# Shaping a minibinder against glutaconyl-CoA decarboxylase subunit gamma

One tyrosine stands out in this site on glutaconyl-CoA decarboxylase subunit gamma. It sits on a strand and meets four side chains of a 92-residue minibinder, hydrogen bonding with two of them. Every structure and binding effect described here is computed, and none is measured.

Target sequence: MSTNYHATVNGSFDFRIDSKAIKDFDVVAVNSITSHVLHQNASYHTEILSSNFNQKKYSVQVNGTVYDVVLTDALDALIKAMGFEVGATKQVNAIKAPMPGLILEISVSVGQTVKENDSLLILEAMKMENNFLSPRDGIIKSISVNKGDTVDKGQLLVEFE

Starting binder: QRLSRRERVVILAALRQHRAEMRALIGLENPLDLLINALERLRRFYVADRNGKIHAKNDLTPKQRRLFREAERAARAIYEEVREEERERRRQ

A model of the two together, with the target as the first chain:
């Protein structure tokens, strides 16, 4: 019982990795974001600098060098294949909280024009800052939360026109 | 390309973090939340009836219908694997 992931590092290559590989990952946590890793007789210090759970994007520092990792699971691949099959452009009209958390920052205003990947807000969850980027070009219709609000999973955060 | 030792460390650190986040989500309030979240990503391809039962949309091609069934199975497999990981973690 395992799942396959695909990973890119700094936008390069597409490596396949099985979730079972975590079991053989010789790691000792130093704190909630920093670990010491032994791999093939070499020692590494790792730190998770940022996390975007919904997009599976992580910034990882290993021995002082920062790497951007994008993970794709089997579900992501199948959704992409289904999109190619129908030829439809995905239209996202609302951003909802994927998990409970605290709104640390809102980077946009009602009526603002945004482009794909513009920062919208930061949600603190699981002791990490989760940066929510715009999934599309659009205009902000409404913002249903304020800095300092706690939010529940599925709570509406931002709508597009 | 062959995965270097450092690249493997980088990827596994990210994957370990991602799986820990999934496990935390399962442990909060509803252990099925991860599956429901995965199905939300498929929302364009299905409808729910009045009883809450999920059905593939009628206008899907045979290929799209097969892909939807595969996606549903993939979501369940991910959920079950993460659930088992959390159970093993708690025994330690």
């Amino acid at each position: 019982m395992s799942t396959n992931y695909h990973a890119t590092v700094n936008g390069s290559f597409d490596f396949r990795i099985d979730s079972k590989a975590i079991k053989d990952f010789d790691v000792v946590a130093v704190n909630s974001i920093t670990s010491h890793v032994l791999h093939q007789n070499a020692s590494y210090h790792t730190e998770i600098l940022s996390s975007n759970f919904n997009q599976k994007k992580y910034s990882v520092q290993v021995n002082g060098t920062v790497y951007d990792v994008v993970l794709t699971d089997a579900l992501d691949a199948l959704i992409k294949a289904m999109g190619f099959e129908v030829g439809a452009t995905k239209q996202v009209n609302a951003i909802k909280a994927p998990m409970p958390g605290l709104i640390l920052e809102i980077s946009v205003s009602v009526g603002q024009t945004v482009k794909e990947n513009d920062s919208l807000l930061i949600l603190e969850a699981m002791k990490m800052e989760n940066n929510f980027l715009s999934p599309r070009d659009g205009i902000i219709k409404s913002i249903s939360v304020n800095k300092g609000d706690t939010v529940d999973k599925g709570q509406l955060l931002v709508e597009f026109e | 390309q062959r995965l270097s030792r450092r690249e493997r460390v980088v990827i596994l650190a990210a994957l370990r973090q991602h799986r820990a986040e999934m496990r935390a989500l399962i442990g909060l309030e509803n252990p099925l939340d991860l599956l429901i979240n995965a199905l939300e990503r498929l929302r364009r391809f299905y409808v729910a009836d009045r009883n809450g039962k999920i059905h593939a949309k009628n206008d899907l091609t045979p290929k799209q219908r097969r892909l939807f069934r595969e996606a549903e199975r993939a979501a369940r497999a991910i959920y079950e694997e993460v659930r088992e990981e959390e159970r093993e973690r708690r025994r330690q």

That tyrosine is target Tyr58. The binder's first helix runs across it and the neighboring strands, while a loop and the third helix meet the target helix carrying Leu78 and Met82. Each variant is made from the parent, meaning the best design so far, and compared with it.

## The binder's loops and third helix

The first variant combines arginine 19 to valine, phenylalanine 45 to lysine and glutamate 80 to phenylalanine, and is predicted to associate less readily than the parent. Valine still touches target Ile22 but cannot replace arginine's hydrogen bonds to target Thr3 and Tyr5. In the loop, lysine gives up the ring's hydrophobic contacts with target Met82 and Val86. Either loss could matter, whereas binder position 80 has no lasting contact before or after.

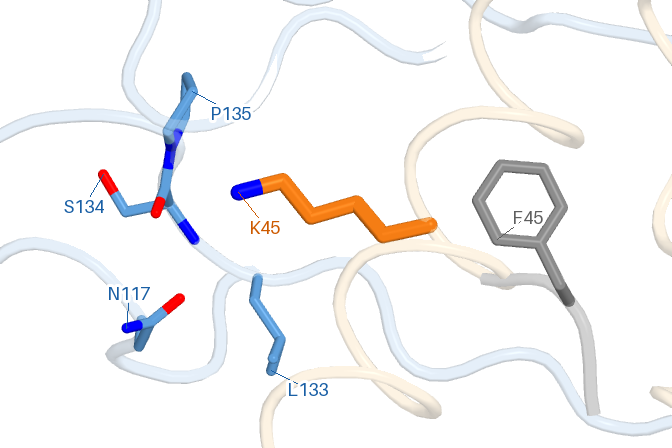
Phenylalanine 45 to lysine, with the old side chain in gray, the new in orange, and target Asn117, Leu133, Ser134 and Pro135 in blue. The close-ups each come from a single predicted structure, whose polar contacts are dashed; the text follows the consensus of the predictions, so the two can differ.

The thing to know about glutamate 72 to phenylalanine is that it leaves the predicted interaction about the same. Neither side chain engages the target from this third-helix position, so the ring apparently has nothing to bury itself against.

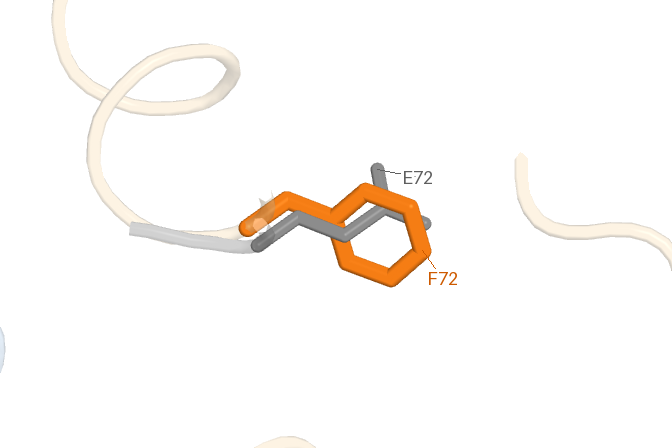
Glutamate 72 to phenylalanine, with no target residue near enough to draw.

Glutamate 80 to aspartate is expected to be roughly neutral for binding. The side chain shortens, keeps its charge and still finds no regular partner on the target. The starting design remains the parent.

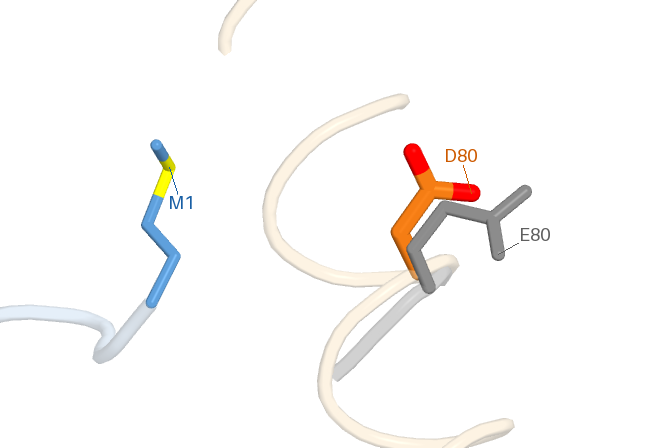
Glutamate 80 to aspartate, with target Met1.

Following leucine 3 to proline, alanine 13 to serine and alanine 74 to valine, the binder is predicted to bind more tightly. Proline preserves the contact with target Phe15, and serine only grazes target Phe25, where alanine rested. The branched valine settles against target Ala74, Leu75 and Leu78, which alanine scarcely reached. Filling that hydrophobic patch is a plausible explanation, though no substitution is tested alone. All three pass into the new parent.

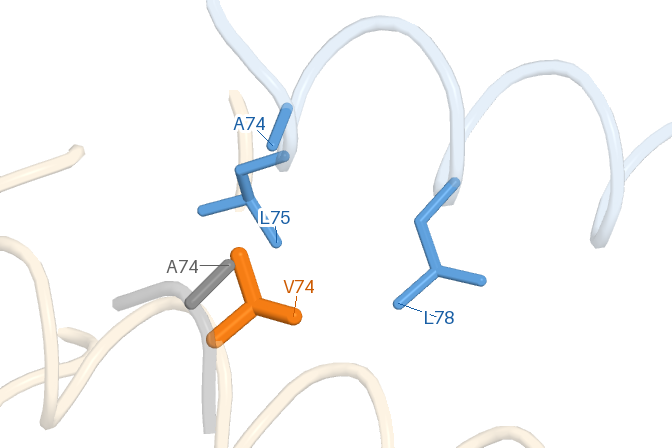
Binder alanine 74 to valine, with target Ala74, Leu75 and Leu78.

Should arginine 19 to methionine, alanine 24 to arginine and phenylalanine 45 to leucine be adopted, the target is expected to be held far more weakly. No reliable bound structure emerges. The parent suggests possible causes: methionine cannot reproduce the hydrogen bonds to target Thr3 and Tyr5, and arginine may crowd target Met126.

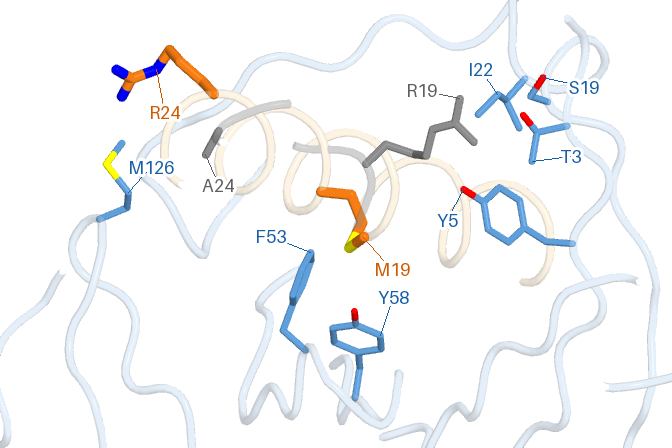
Arginine 19 to methionine and alanine 24 to arginine, with target residues including Thr3, Tyr5 and Met126.

The predicted effect of arginine 43 to aspartate is that binding gets much weaker. The binder shifts, and its Arg5 loses target His39 and a hydrogen bond to target Gln40. Yet this loop position has no persistent target contact in either form, so the charge reversal presumably acts indirectly, perhaps through loop shape.

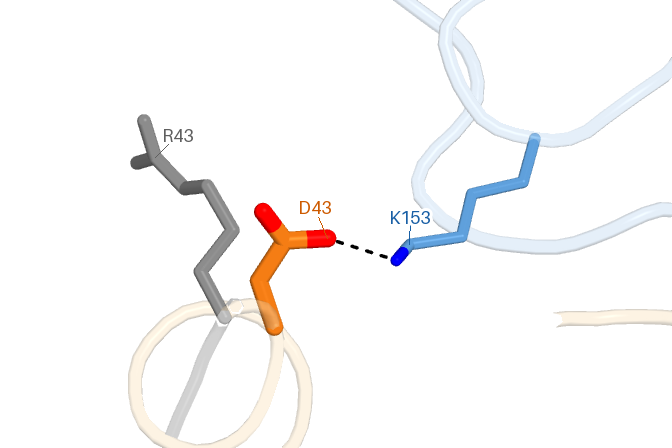
Arginine 43 to aspartate, with target Lys153.

A variant with arginine 2 to tyrosine, leucine 28 to aspartate and alanine 75 to tryptophan is computed to associate far less readily, and cannot be placed with confidence. In the parent, these positions at most brush the target. Tryptophan may be too large beside target Leu75, but the contacts do not settle the cause.

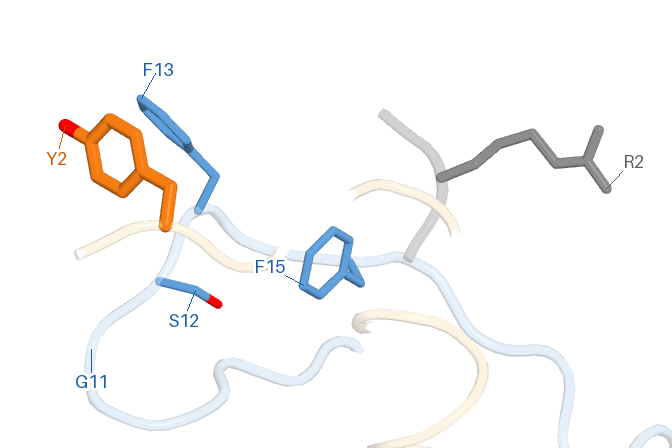
Arginine 2 to tyrosine, with target Gly11, Ser12, Phe13 and Phe15.

## The first helix and the target's strands

Together, isoleucine 11 to alanine, lysine 63 to glutamate and glutamate 81 to arginine weaken the modelled interaction. Isoleucine covers target Ala7, Val9, Phe15 and Ile17, of which alanine retains only Phe15. On the third helix, the first charge reversal breaks a salt bridge to target Glu85, and the second removes hydrogen bonds to target Thr3 and Ser19. The binder also shifts, and the blame cannot be divided among these losses.

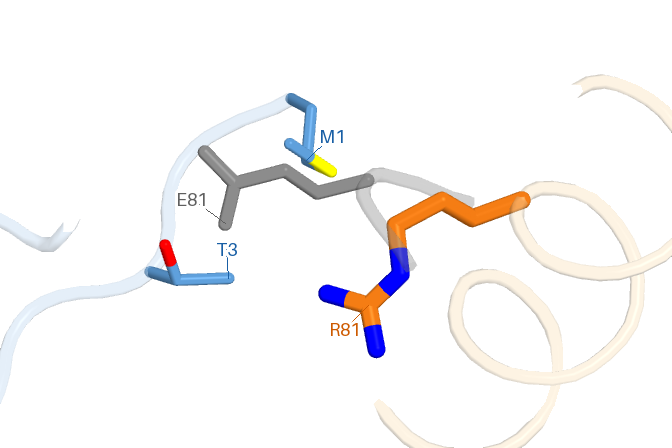
Glutamate 81 to arginine, with target Met1 and Thr3.

Alanine 14 to tryptophan, leucine 25 to methionine and glutamate 70 to serine are jointly predicted to be highly detrimental, leaving no dependable complex. In the parent, binder Ala14 nestles against target Tyr58 and Val69, where an indole ring may not fit. The other substitutions alter side chains that touch target Phe53, Met99 and Leu78, and could also contribute.

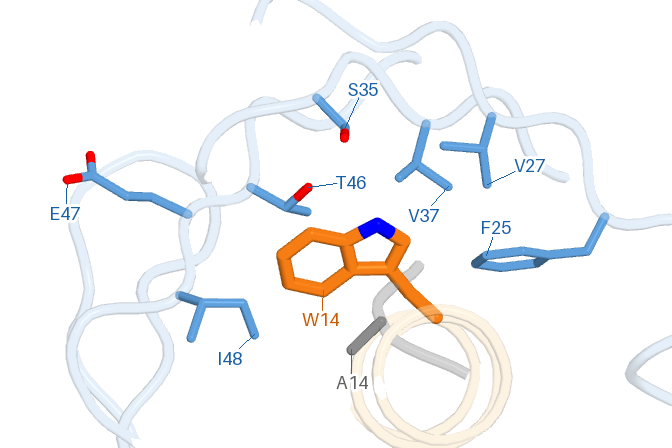
Alanine 14 to tryptophan, with target residues including Phe25, Val37 and Ile48.

After arginine 8 to threonine, leucine 12 to phenylalanine and serine 13 to phenylalanine, the binder is expected to bind about as tightly as the parent. Binder Thr8 meets target His39, and binder Phe12 adds target Ile22. The ring at position 13 spreads over a surface including target Phe25, Val37, Ile48 and Val60. However, binder Arg5, Val10 and Arg16 each lose a contact, possibly offsetting these gains. The parent is retained.

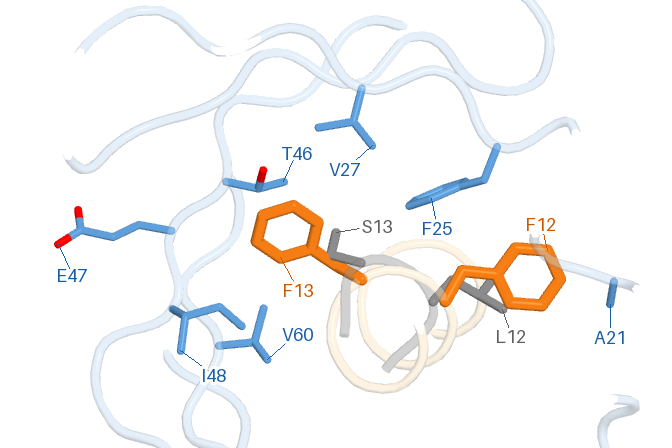
Serine 13 and leucine 12 each changed to phenylalanine, with target residues including Ala21, Phe25 and Ile48.

With glutamate 21 to glutamine, leucine 28 to proline and isoleucine 36 to valine, the predicted hold on the target is much weaker. The binder moves, and glutamine touches target Met126 without making glutamate's hydrogen bonds to target Ser51 and Tyr58. Those hydroxyls may prefer a charged acceptor. Proline could also distort the end of the first helix, and the shorter valine loses target Pro98 and Lys153.

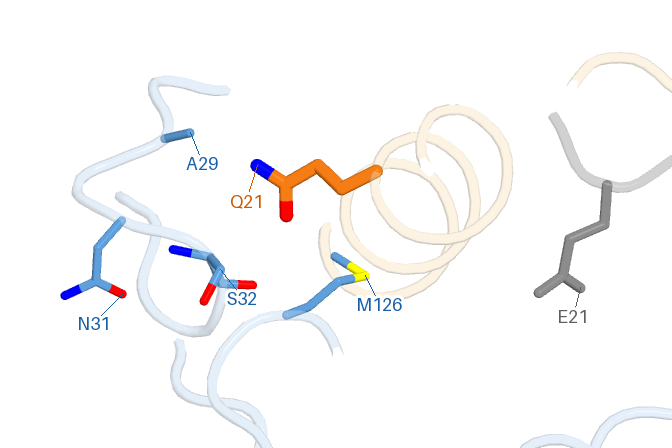
Glutamate 21 to glutamine, with target Ala29, Asn31, Ser32 and Met126.

The expected effect of arginine 19 to valine, asparagine 37 to threonine and glutamate 70 to phenylalanine is far weaker binding, with no trustworthy bound arrangement. Two hydrogen-bonding side chains are replaced: arginine reaches target Thr3 and Tyr5, and asparagine the backbone of target Asn54. Every variant lacking binder Arg19 fares worse, although each carries other substitutions.

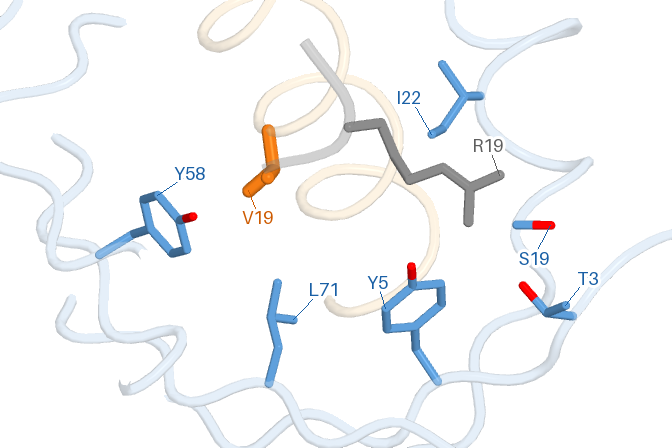
Arginine 19 to valine, with target residues including Thr3, Tyr5 and Ile22.

The histidine 18 to valine variant is predicted to associate far less readily, and its placement is uncertain. In the parent, histidine lies among target Tyr5, Phe53, Lys56, Tyr58 and Leu71 and hydrogen bonds to that central Tyr58. This lone substitution isolates the position, suggesting that the pocket suits a flat ring with a polar edge. Valine offers neither.

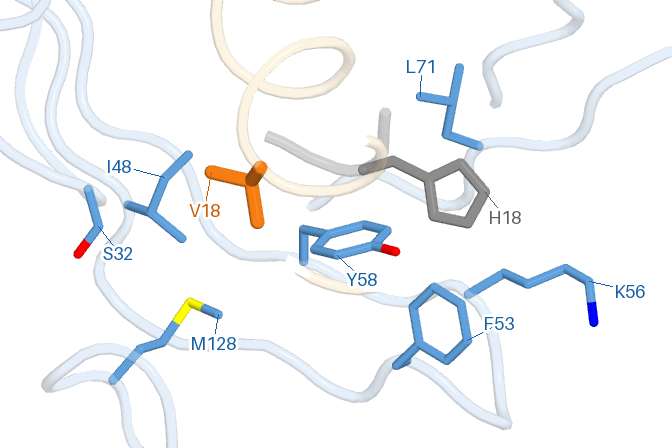
Histidine 18 to valine, with target residues including Phe53, Tyr58 and Leu71.

## The target's helix and the rim of the site

The thing to know about glutamate 70 to methionine is that it weakens the computed interaction. Both side chains lean on target Leu78, so local contacts do not explain the result. Elsewhere, binder Arg41 gains target Leu75 and a salt bridge to target Asp73, but approaches the like charge of target Lys56.

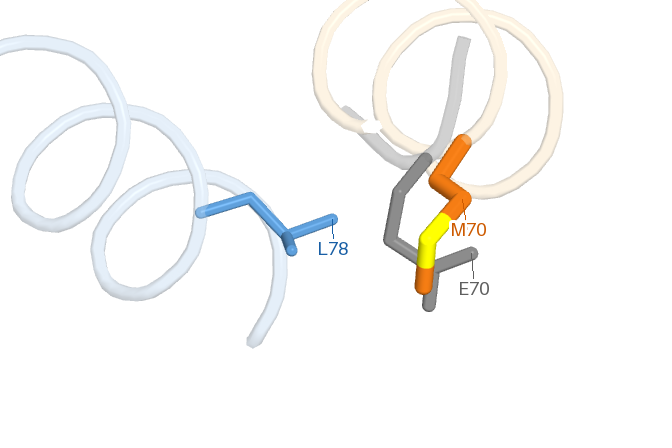
Glutamate 70 to methionine, with target Leu78.

Alanine 24 to leucine is predicted to be strongly detrimental relative to the parent. Alanine's methyl group touches target Met126 from late in the first helix. With leucine, that contact disappears, the binder shifts, and its Leu25 leaves target Met99. The space seems to suit a small side chain.

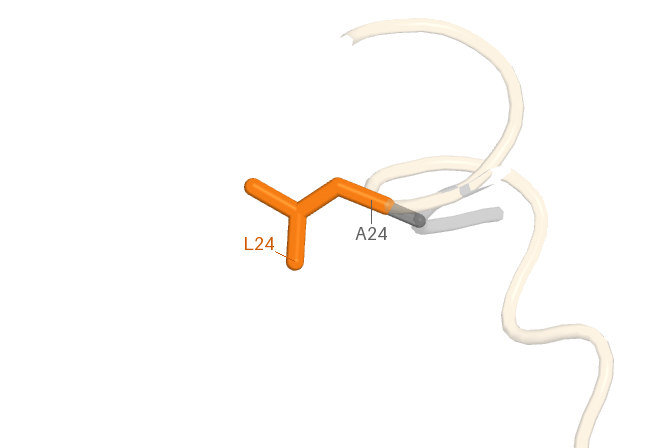
Alanine 24 to leucine, with no target residue near enough to draw.

Following serine 13 to phenylalanine, arginine 44 to valine and glutamate 81 to leucine, the binder is expected to bind less tightly. Phenylalanine again finds broad contact, but the binder moves, valine loses target Val86, and leucine cannot hydrogen bond to target Thr3 or Ser19. Since binder Phe13 is tolerated in an earlier combination, the other two substitutions are the likelier causes.

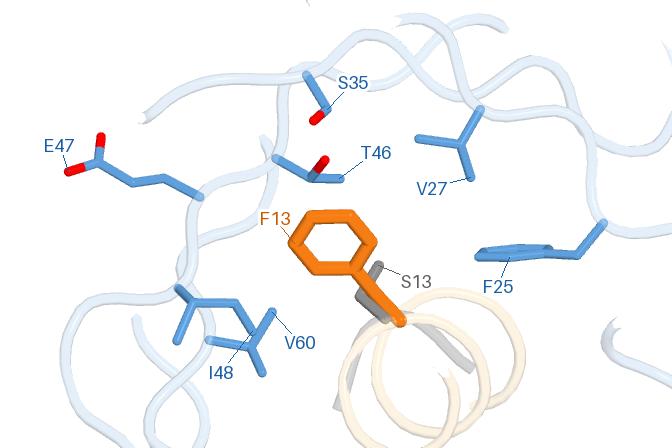
Serine 13 to phenylalanine, with target residues including Phe25, Ile48 and Val60.

Should arginine 41 to proline be adopted, the target is predicted to be held more tightly. Both residues rest against target Ile79. Proline may steady the loop, and it removes a positive charge that strays near target Lys56 in several variants. Farther away, binder Leu12 and Leu15 gain target Ile17, and binder Gln17 gains target Met128. Binder Val10 loses target Val9, and binder Arg19 its hydrogen bond to target Thr3. The substitution is kept.

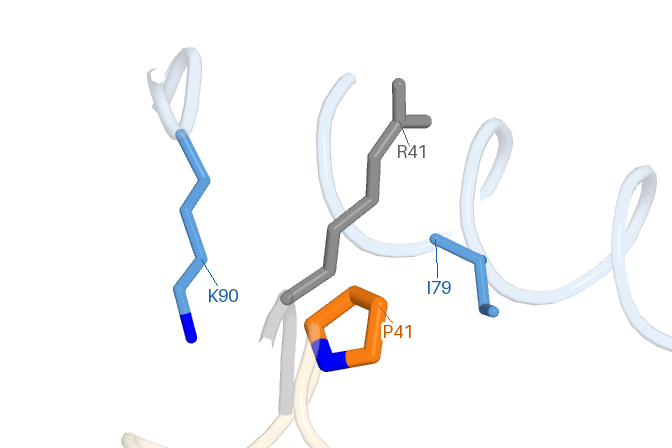
Arginine 41 to proline, with target Ile79 and Lys90.

## The whole interface

The best design carries leucine 3 to proline, alanine 13 to serine, arginine 41 to proline and alanine 74 to valine. It is predicted to bind far better than the start, with a confidently modelled interface.

Final binder: QRPSRRERVVILSALRQHRAEMRALIGLENPLDLLINALEPLRRFYVADRNGKIHAKNDLTPKQRRLFREAERVARAIYEEVREEERERRRQ

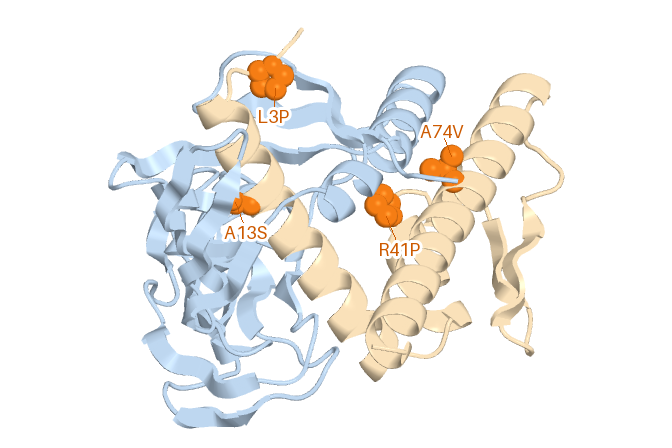
The final complex, with the target pale blue, the binder pale orange and side chains that differ from the start as orange spheres.

The predictions favor a first helix that offers target Tyr58 two polar partners, the ring of binder His18 and probably the carboxylate of binder Glu21. They favor a small residue at binder position 24, proline at 41, and keeping arginine at 43 and glutamate at 70. Less directly, combined substitutions support a small residue at binder position 14, hydrophobic side chains at 11, 45 and 74, and hydrogen bonding from binder Arg19 and Glu81.

They argue against adding bulk where alanine already fits closely, trading hydrogen-bonding side chains for hydrophobic ones, and assuming that a loop residue without contacts is free to change. Extra contact alone does not ensure stronger predicted binding, and both improved variants make modest changes while keeping the binder's main polar side chains in place.